An aspartate in a loop of the target, a DUF721 domain-containing protein from Comamonadaceae, lies at the center of the site this nanobody covers. A glycine and a tryptophan come just before it, and a second loop and an arginine-rich helix lie nearby. All structures and binding effects described here come from computation, and none has been measured in an experiment.

Target sequence: MNRRQTPFTLQQAADESPTLAGLMARARDADLRLKAVEDLIPAGMRAGIQAGPAEGSDWCLLVNGSAAAAKLRQLGPMLVTRLRARGWDVATIRIKVRGQPR

Starting nanobody: QVQLQESGGGLVQPGGSLRLSCIASGRTSSIYRMGWFRQVPGKERTFVSGINWDDGSTYYVNSVKGRFTISRDRAKNTVYLQMNSLKPEDTAVYYCAAKGIVGPYDYWGQGTQVTVSS

A model of the two together, with the target as the first chain:
């Protein structure tokens, strides 16, 4: 849950900037994709997954940790099949690991 | 509200070619991307190829790359799928589809049959 809610500000900012409106549309699209496949993802993994943007027919998922990434990659073909059945044109889902230490 | 009408399907021998067309009508200003899906009886519909309406960028599944070419004519609100080197596994009903920026493809044609057999 977000610590601060400013329900008016995001909509006003989007209305005043075409670039921001485009970013919000892409974020909404990414969220819809994740919702379309969330029942295929084990509940324990769901909290660590963030929908990333789509580029052409590629879609990106961000995940915490290499172990979660490996498990999610095994699900990849099933997620693609589900998305295509629901009318999405996904060819590839790329899994990226967040927050790598140095 | 967008209506899509496919044409160009038919029977062809392996190695042959077909060109599918899809004309969009209605409120076409909402179209962001158009594409082709195909469906074999008893299986789920699958994506084949898509094209961004504004910049013409094209996308293909691996099984058709090099054999199929998608293109569009913006003046005619038409998208084409040139299918070359056809194989029996390309046999399916081909559906034209269109989408806006957010969400999946949500406008669909009625489909056109493509049959590849000796």
């Amino acid at each position: 849950m977000n610590r601060r809610q400013t329900p008016f500000t995001l909509q006003q900012a989007a209305d005043e900037s075409p670039t921001l409106a485009g970013l919000m549309a892409r974020a909404r699209d990414a969220d819809l994709r994740l919702k379309a496949v969330e029942d295929l993802i084990p509940a324990g993994m769901r909290a660590g997954i963030q929908a990333g943007p789509a580029e052409g027919s590629d879609w990106c998922l961000l995940v915490n940790g290499s172990a979660a990434a490996a498990k999610l990659r095994q699900l990849g073909p099933m997620l693609v099949t589900r998305l295509r059945a629901r009318g999405w044109d996904v060819a590839t889902i790329r899994i990226k690991v967040r927050g790598q230490p140095r | 509200q967008v209506q899509l009408q496919e044409s160009g399907g038919g029977l062809v021998q392996p190695g042959g070619s077909l060109r599918l067309s899809c004309i969009a009508s209605g409120r076409t200003s909402s179209i962001y991307r158009m594409g082709w899906f195909r469906q074999v009886p008893g299986k789920e519909r699958t994506f084949v190829s898509g094209i961004n309406w504004d910049d013409g960028s094209t996308y293909y599944v691996n099984s058709v790359k090099g054999r199929f070419t998608i293109s569009r004519d913006r003046a005619k609100n038409t998208v084409y799928l040139q299918m070359n080197s056809l194989k029996p596994e390309d046999t399916a009903v081909y559906y034209c589809a269109a989408k806006g920026i957010v969400g999946p493809y949500d406008y669909w044609g009625q489909g056109t049959q493509v049959t590849v057999s000796s």

Residues are numbered sequentially along each chain, not by an antibody scheme. At the outset, the aspartate, target Asp89, meets binder Arg33 from CDR1, Phe47 from the framework and Tyr105 from CDR3. Each variant is made from the best design so far, called the parent, and compared with it.

The first variant changes binder Pro104 to Leu. This CDR3 proline rests against target Gly87 and Trp88. Computed binding goes down sharply, and the variant has no reliable pose from which to read contacts. Leucine offers more hydrophobic surface, but it may fit poorly here while giving up proline's restraint on the backbone.

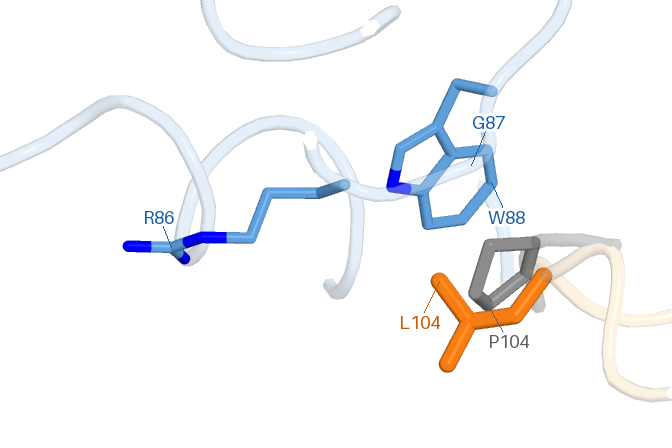
Pro104 to Leu, laid onto the parent's pose near target Arg86, Gly87 and Trp88, with the old side chain gray, the new one orange and target residues blue. Throughout, dashed lines are the polar contacts of just the one model drawn; the discussion ignores those that don't recur across predictions.

Next door, binder Gly103 to Leu puts a side chain on a residue whose backbone hydrogen-bonds to target Asp29. The replacement is predicted to diminish binding greatly. No convincing complex emerges. Glycine takes up little room and allows unusual backbone angles, and either property could be what lets CDR3 approach the helix.

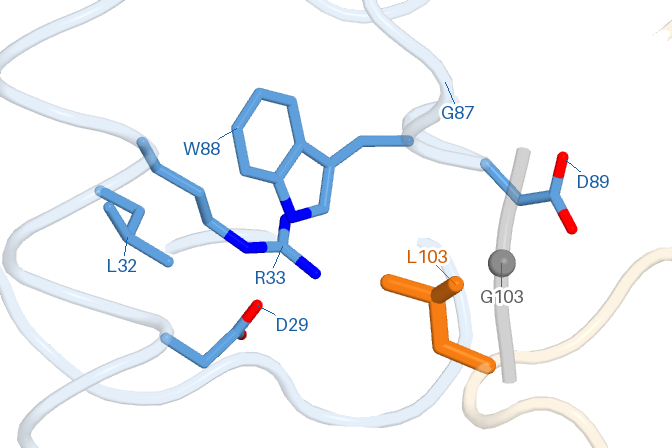
Gly103 to Leu, with target Asp29, Leu32 and Trp88 among the residues shown.

Binder Val102, also in CDR3, packs against Ala25 and Arg28 of the target helix. Changing Val102 to Asn brings a large predicted loss and leaves the nanobody's placement uncertain. The two side chains are similar in size, so polarity is the likelier cause: an amide is costly to remove from water unless it finds hydrogen-bond partners.

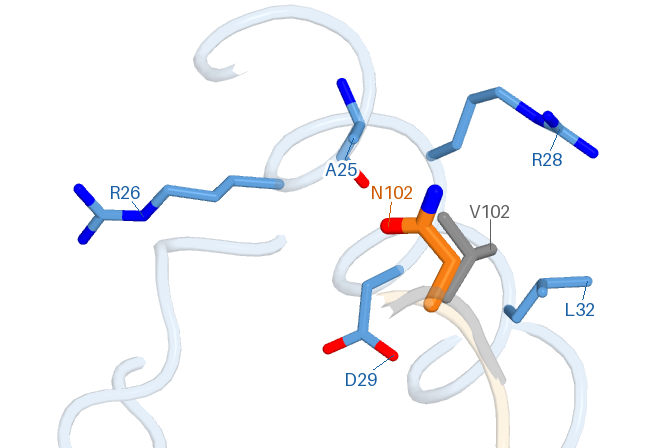
Val102 to Asn, overlaid on the parent's pose beside target Ala25, Arg26, Arg28 and Asp29.

Binder Pro104 to Ile returns to the contact with target Gly87 and Trp88. This variant is expected to be a much weaker binder, and it cannot be placed with confidence. As with leucine, a branched hydrophobic side chain seems a poor substitute for the compact ring in this parent.

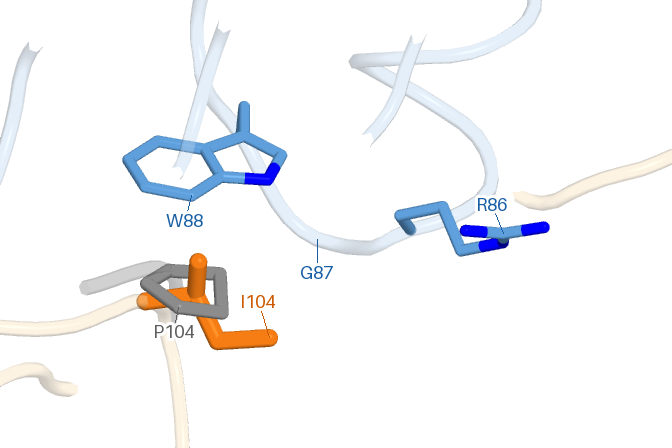
Pro104 to Ile, laid onto the parent's pose with target Arg86, Gly87 and Trp88.

Binder Gly103 to Met introduces a flexible, unbranched side chain where the backbone bonds to target Asp29. The variant underperforms badly in silico, with no dependable pose. Flexibility in the side chain apparently does not make up for the loss of glycine.

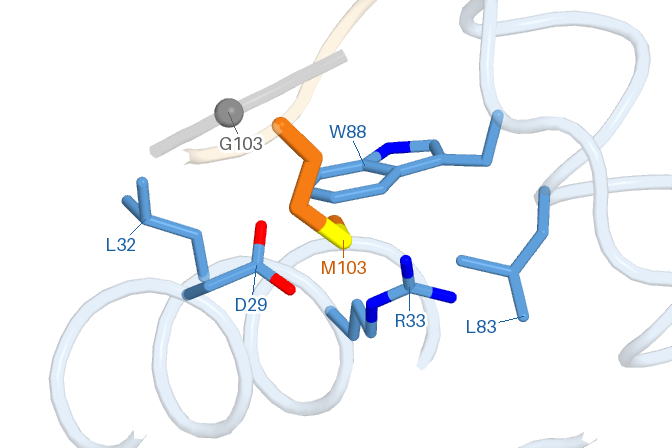
Gly103 to Met, overlaid on the parent's pose near target Asp29, Leu32, Leu83 and Trp88.

In CDR2, binder Tyr59 lies against target Gly56. With Tyr59 to Asn, computed binding goes down. The pose is unresolved, but a plausible reason is that a flat ring covers the exposed backbone of a glycine better than a short polar amide can.

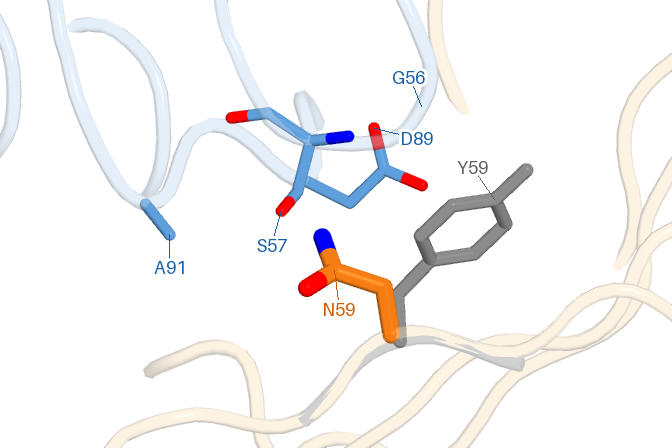
Tyr59 to Asn, laid onto the parent's pose with target Gly56, Ser57, Asp89 and Ala91.

Binder Gly103 to Pro alters the backbone that hydrogen-bonds to target Asp29. The predicted loss is large, and no trustworthy pose is found. Proline restricts backbone angles and has no amide hydrogen to donate, so it probably cannot reproduce the glycine's geometry.

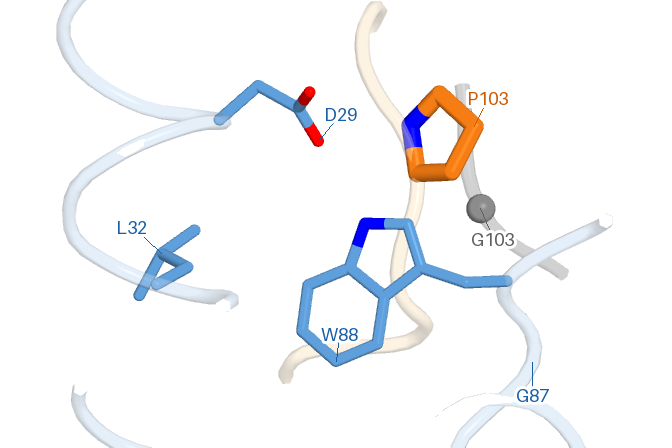
Gly103 to Pro, shown with target Asp29, Leu32, Gly87 and Trp88.

Binder Tyr59 to Phe removes the hydroxyl from the ring that touches target Gly56. This replacement is predicted to boost binding greatly, and the variant becomes the parent. Phe59 packs against both Gly56 and Ser57 of the target. Elsewhere, binder Phe37 reaches target Trp88 and binder Thr46 hydrogen-bonds to target Arg84, although binder Arg33 now sits near the like charge of the target's own Arg33. Together with the asparagine result, this suggests that position 59 suits a nonpolar ring, which may let the framework settle closer to the target.

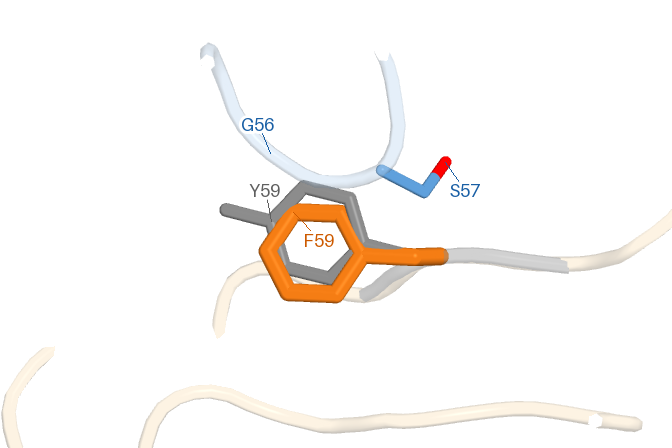
Tyr59 to Phe, with the old binder laid onto the new pose beside target Gly56 and Ser57.

Binder Arg33 forms a salt bridge with target Asp89 and a hydrogen bond to the backbone of target Gly56, while lying near target Arg33. Changing binder Arg33 to Pro sends computed binding far down, with no clear pose. Proline can supply neither interaction and may also bend CDR1, costs that likely outweigh any relief from charge repulsion.

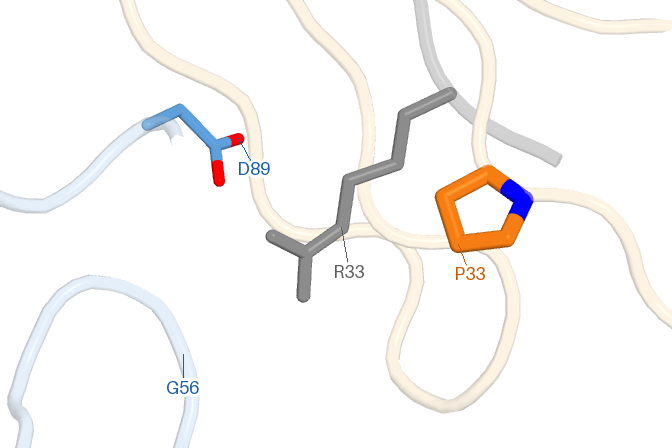
Binder Arg33 to Pro, shown with target Gly56 and Asp89.

Binder Tyr105 to Phe takes the hydroxyl from a CDR3 residue that packs against target Gly87 and Asp89, pairs backbone to backbone with Gly87, and hydrogen-bonds to Asp89. The result is a large predicted loss. The backbone bond and the packing on Asp89 survive, but the hydrogen bond to Asp89 and the packing on Gly87 are gone. The pose shifts, separating binder Phe37 from target Trp88, binder Glu44 from target Ala85, and the two Arg33 side chains from each other. Unlike the hydroxyl at position 59, this one has a charged partner, which probably explains why the same replacement has opposite effects.

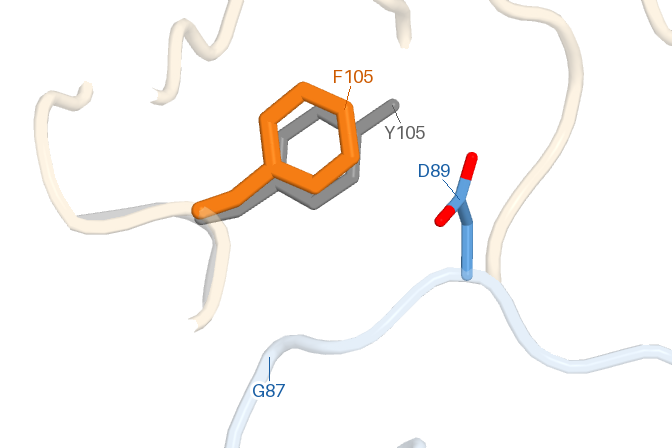
Tyr105 to Phe, shown with target Gly87 and Asp89.

Binder Gly103 to Tyr places an aromatic ring at the backbone contact with target Asp29. The variant is expected to be a far weaker binder than its parent and has no settled placement. The apparent need for glycine persists with Phe59 present.

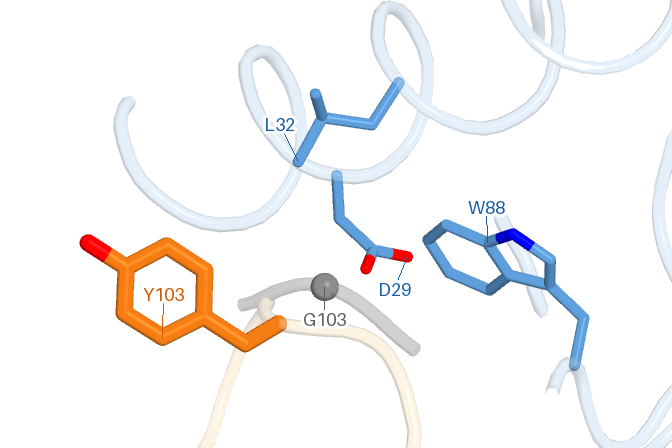
Gly103 to Tyr, overlaid on the parent's pose near target Asp29, Leu32 and Trp88.

In the parent, binder Ile101 of CDR3 only grazes target Ala25 and Asp29. Ile101 to Gln outperforms it in silico and is carried forward with Phe59. Gln101 packs against target Ala25, and binder Val61 picks up a contact with target Ala91. Glutamine is longer and more comfortable in water than isoleucine, which may suit a partly exposed position at the rim of the interface.

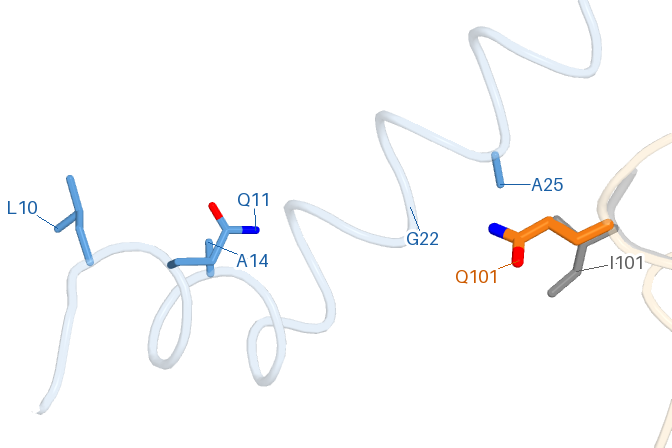
Ile101 to Gln, shown with target Leu10, Gln11, Ala14, Gly22 and Ala25.

Binder Tyr105 to Lys puts a positive charge in place of the tyrosine that packs against and hydrogen-bonds to target Gly87 and Asp89. It is predicted to diminish binding severely, and no reliable complex is obtained. Lysine could in principle pair with the aspartate, but it probably cannot replace a rigid ring that both fills space and positions a hydrogen-bond donor.

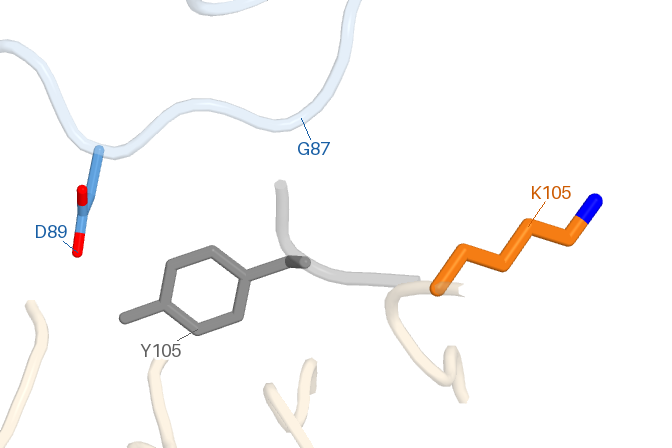
Tyr105 to Lys, laid onto the parent's pose with target Gly87 and Asp89.

With binder Gly103 to Asp, the residue whose backbone bonds to target Asp29 becomes acidic. Computed binding falls steeply, and the pose is again uncertain. Repulsion between the carboxylates may contribute, but uncharged replacements also fare badly here, so the loss of glycine is the simpler explanation.

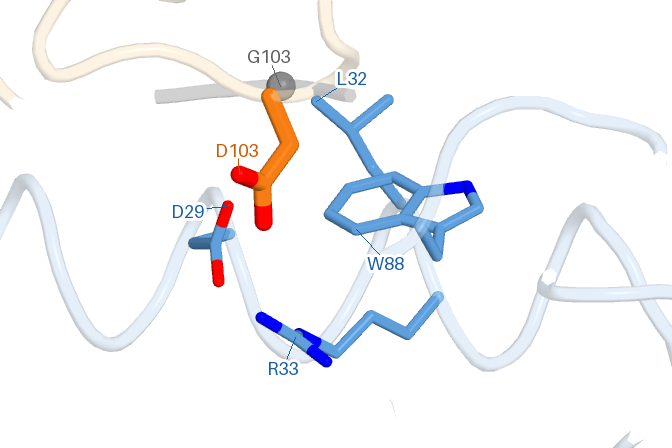
Gly103 to Asp, overlaid on the parent's pose near target Asp29, Leu32, Arg33 and Trp88.

Binder Tyr105 to Phe is now made in the parent carrying Gln101, where the tyrosine still packs against and bonds to target Gly87 and Asp89. The variant underperforms by a wide margin in silico. This time the ring keeps its packing on both residues, and the backbone bond to Gly87 holds. The two Arg33 side chains move apart, but the only attractive contact lost is the hydrogen bond to Asp89, which strengthens the inference that the hydroxyl matters.

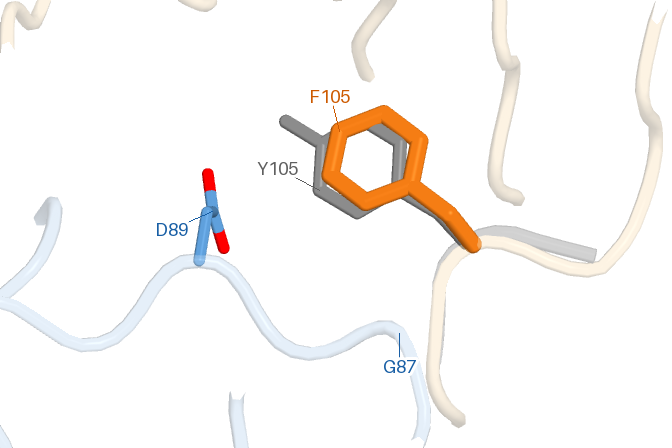
Tyr105 to Phe in the Gln101 background, with target Gly87 and Asp89.

Binder Gly100 to Leu changes a CDR3 residue that has no lasting contact with the target. Computed binding goes up, and Leu100 joins Phe59 and Gln101 in the parent. The leucine makes no steady target contact either, but binder Lys99 gains a salt bridge to target Asp89 and binder Val102 packs against target Arg26. The two Arg33 side chains are no longer close, while binder Val61 and Gln101 lose their contacts with target Ala91 and Ala25. The effect seems indirect, perhaps a narrowing of the shapes CDR3 can adopt.

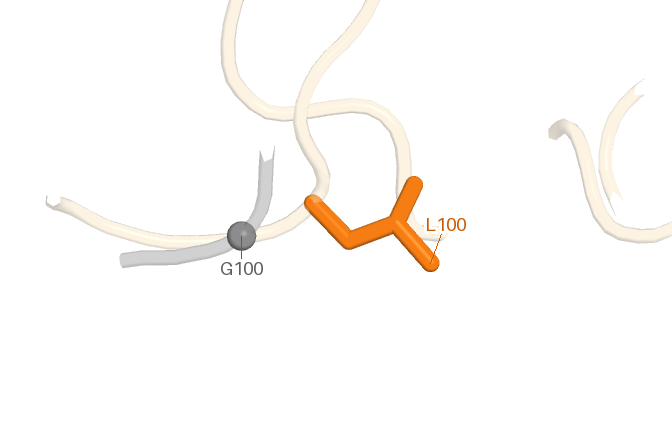
Gly100 to Leu, with no target residue near enough to be drawn.

In CDR1, binder Ser30 makes no consistent contact with the target. Ser30 to Ala leaves predicted binding essentially unchanged, so the parent is kept. The alanine does not engage the target either, suggesting that this hydroxyl contributes little.

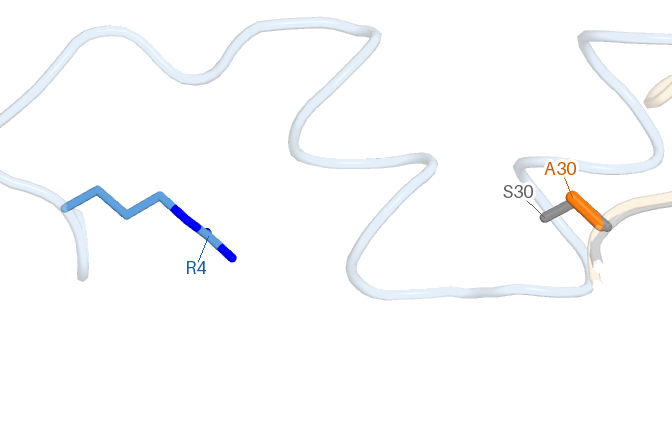
Ser30 to Ala, shown with target Arg4.

Binder Pro104 to Lys brings a long, charged side chain to the contact with target Gly87 and Trp88. Computed binding stays about level, and the parent keeps its proline. Lys104 packs against the same residues, perhaps using its slender hydrocarbon stem while its charge stays in water. Proline is therefore not indispensable in this parent. Leucine and isoleucine were tried in the starting design, so the difference could reflect either side-chain character or a more tolerant background.

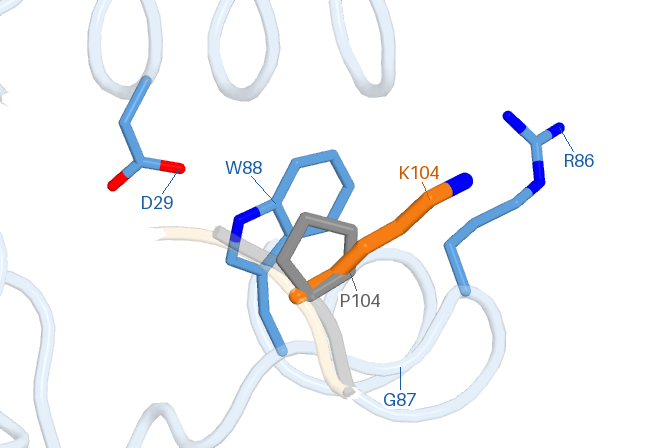
Pro104 to Lys, shown with target Asp29, Arg86, Gly87 and Trp88.

The best design overall combines Tyr59 to Phe, Ile101 to Gln and Gly100 to Leu. It is expected to be a much stronger binder than the starting nanobody, and its interface is predicted with confidence.

Final sequence: QVQLQESGGGLVQPGGSLRLSCIASGRTSSIYRMGWFRQVPGKERTFVSGINWDDGSTFYVNSVKGRFTISRDRAKNTVYLQMNSLKPEDTAVYYCAAKLQVGPYDYWGQGTQVTVSS

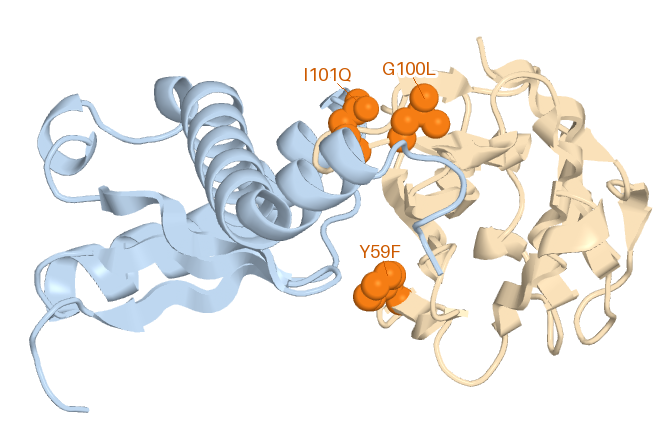
The whole final complex, with the target pale blue, the binder pale orange and the side chains that differ from the start as orange spheres.

The predictions favor a binder that surrounds target Asp89 with complementary partners: salt bridges from Arg33 and Lys99, and a hydrogen bond from Tyr105, whose backbone also pairs with target Gly87. Around that polar center, they favor aromatic rings against the target's glycine-containing loops. Binder Phe59 covers target Gly56 and Ser57, while framework residues Phe37, Phe47 and Trp108 line the target's stretch from Gly87 to Asp89. Binder Glu44 and Thr46 extend the interface to target Ala85 and Arg84, though none of these framework positions was varied.

In the binder's CDR3, the predictions favor leucine over glycine at 100, glutamine over isoleucine at 101, a nonpolar valine at 102, and proline or, in the final background, lysine at 104. Glycine is preferred at 103 over every replacement tried, even though its bond to target Asp29 is not among the final design's contacts. The changes to avoid, by the same predictions, are a side chain at 103, asparagine at 59 or 102, proline at 33, phenylalanine or lysine at 105 and, at least in the starting background, a branched hydrophobic residue at 104.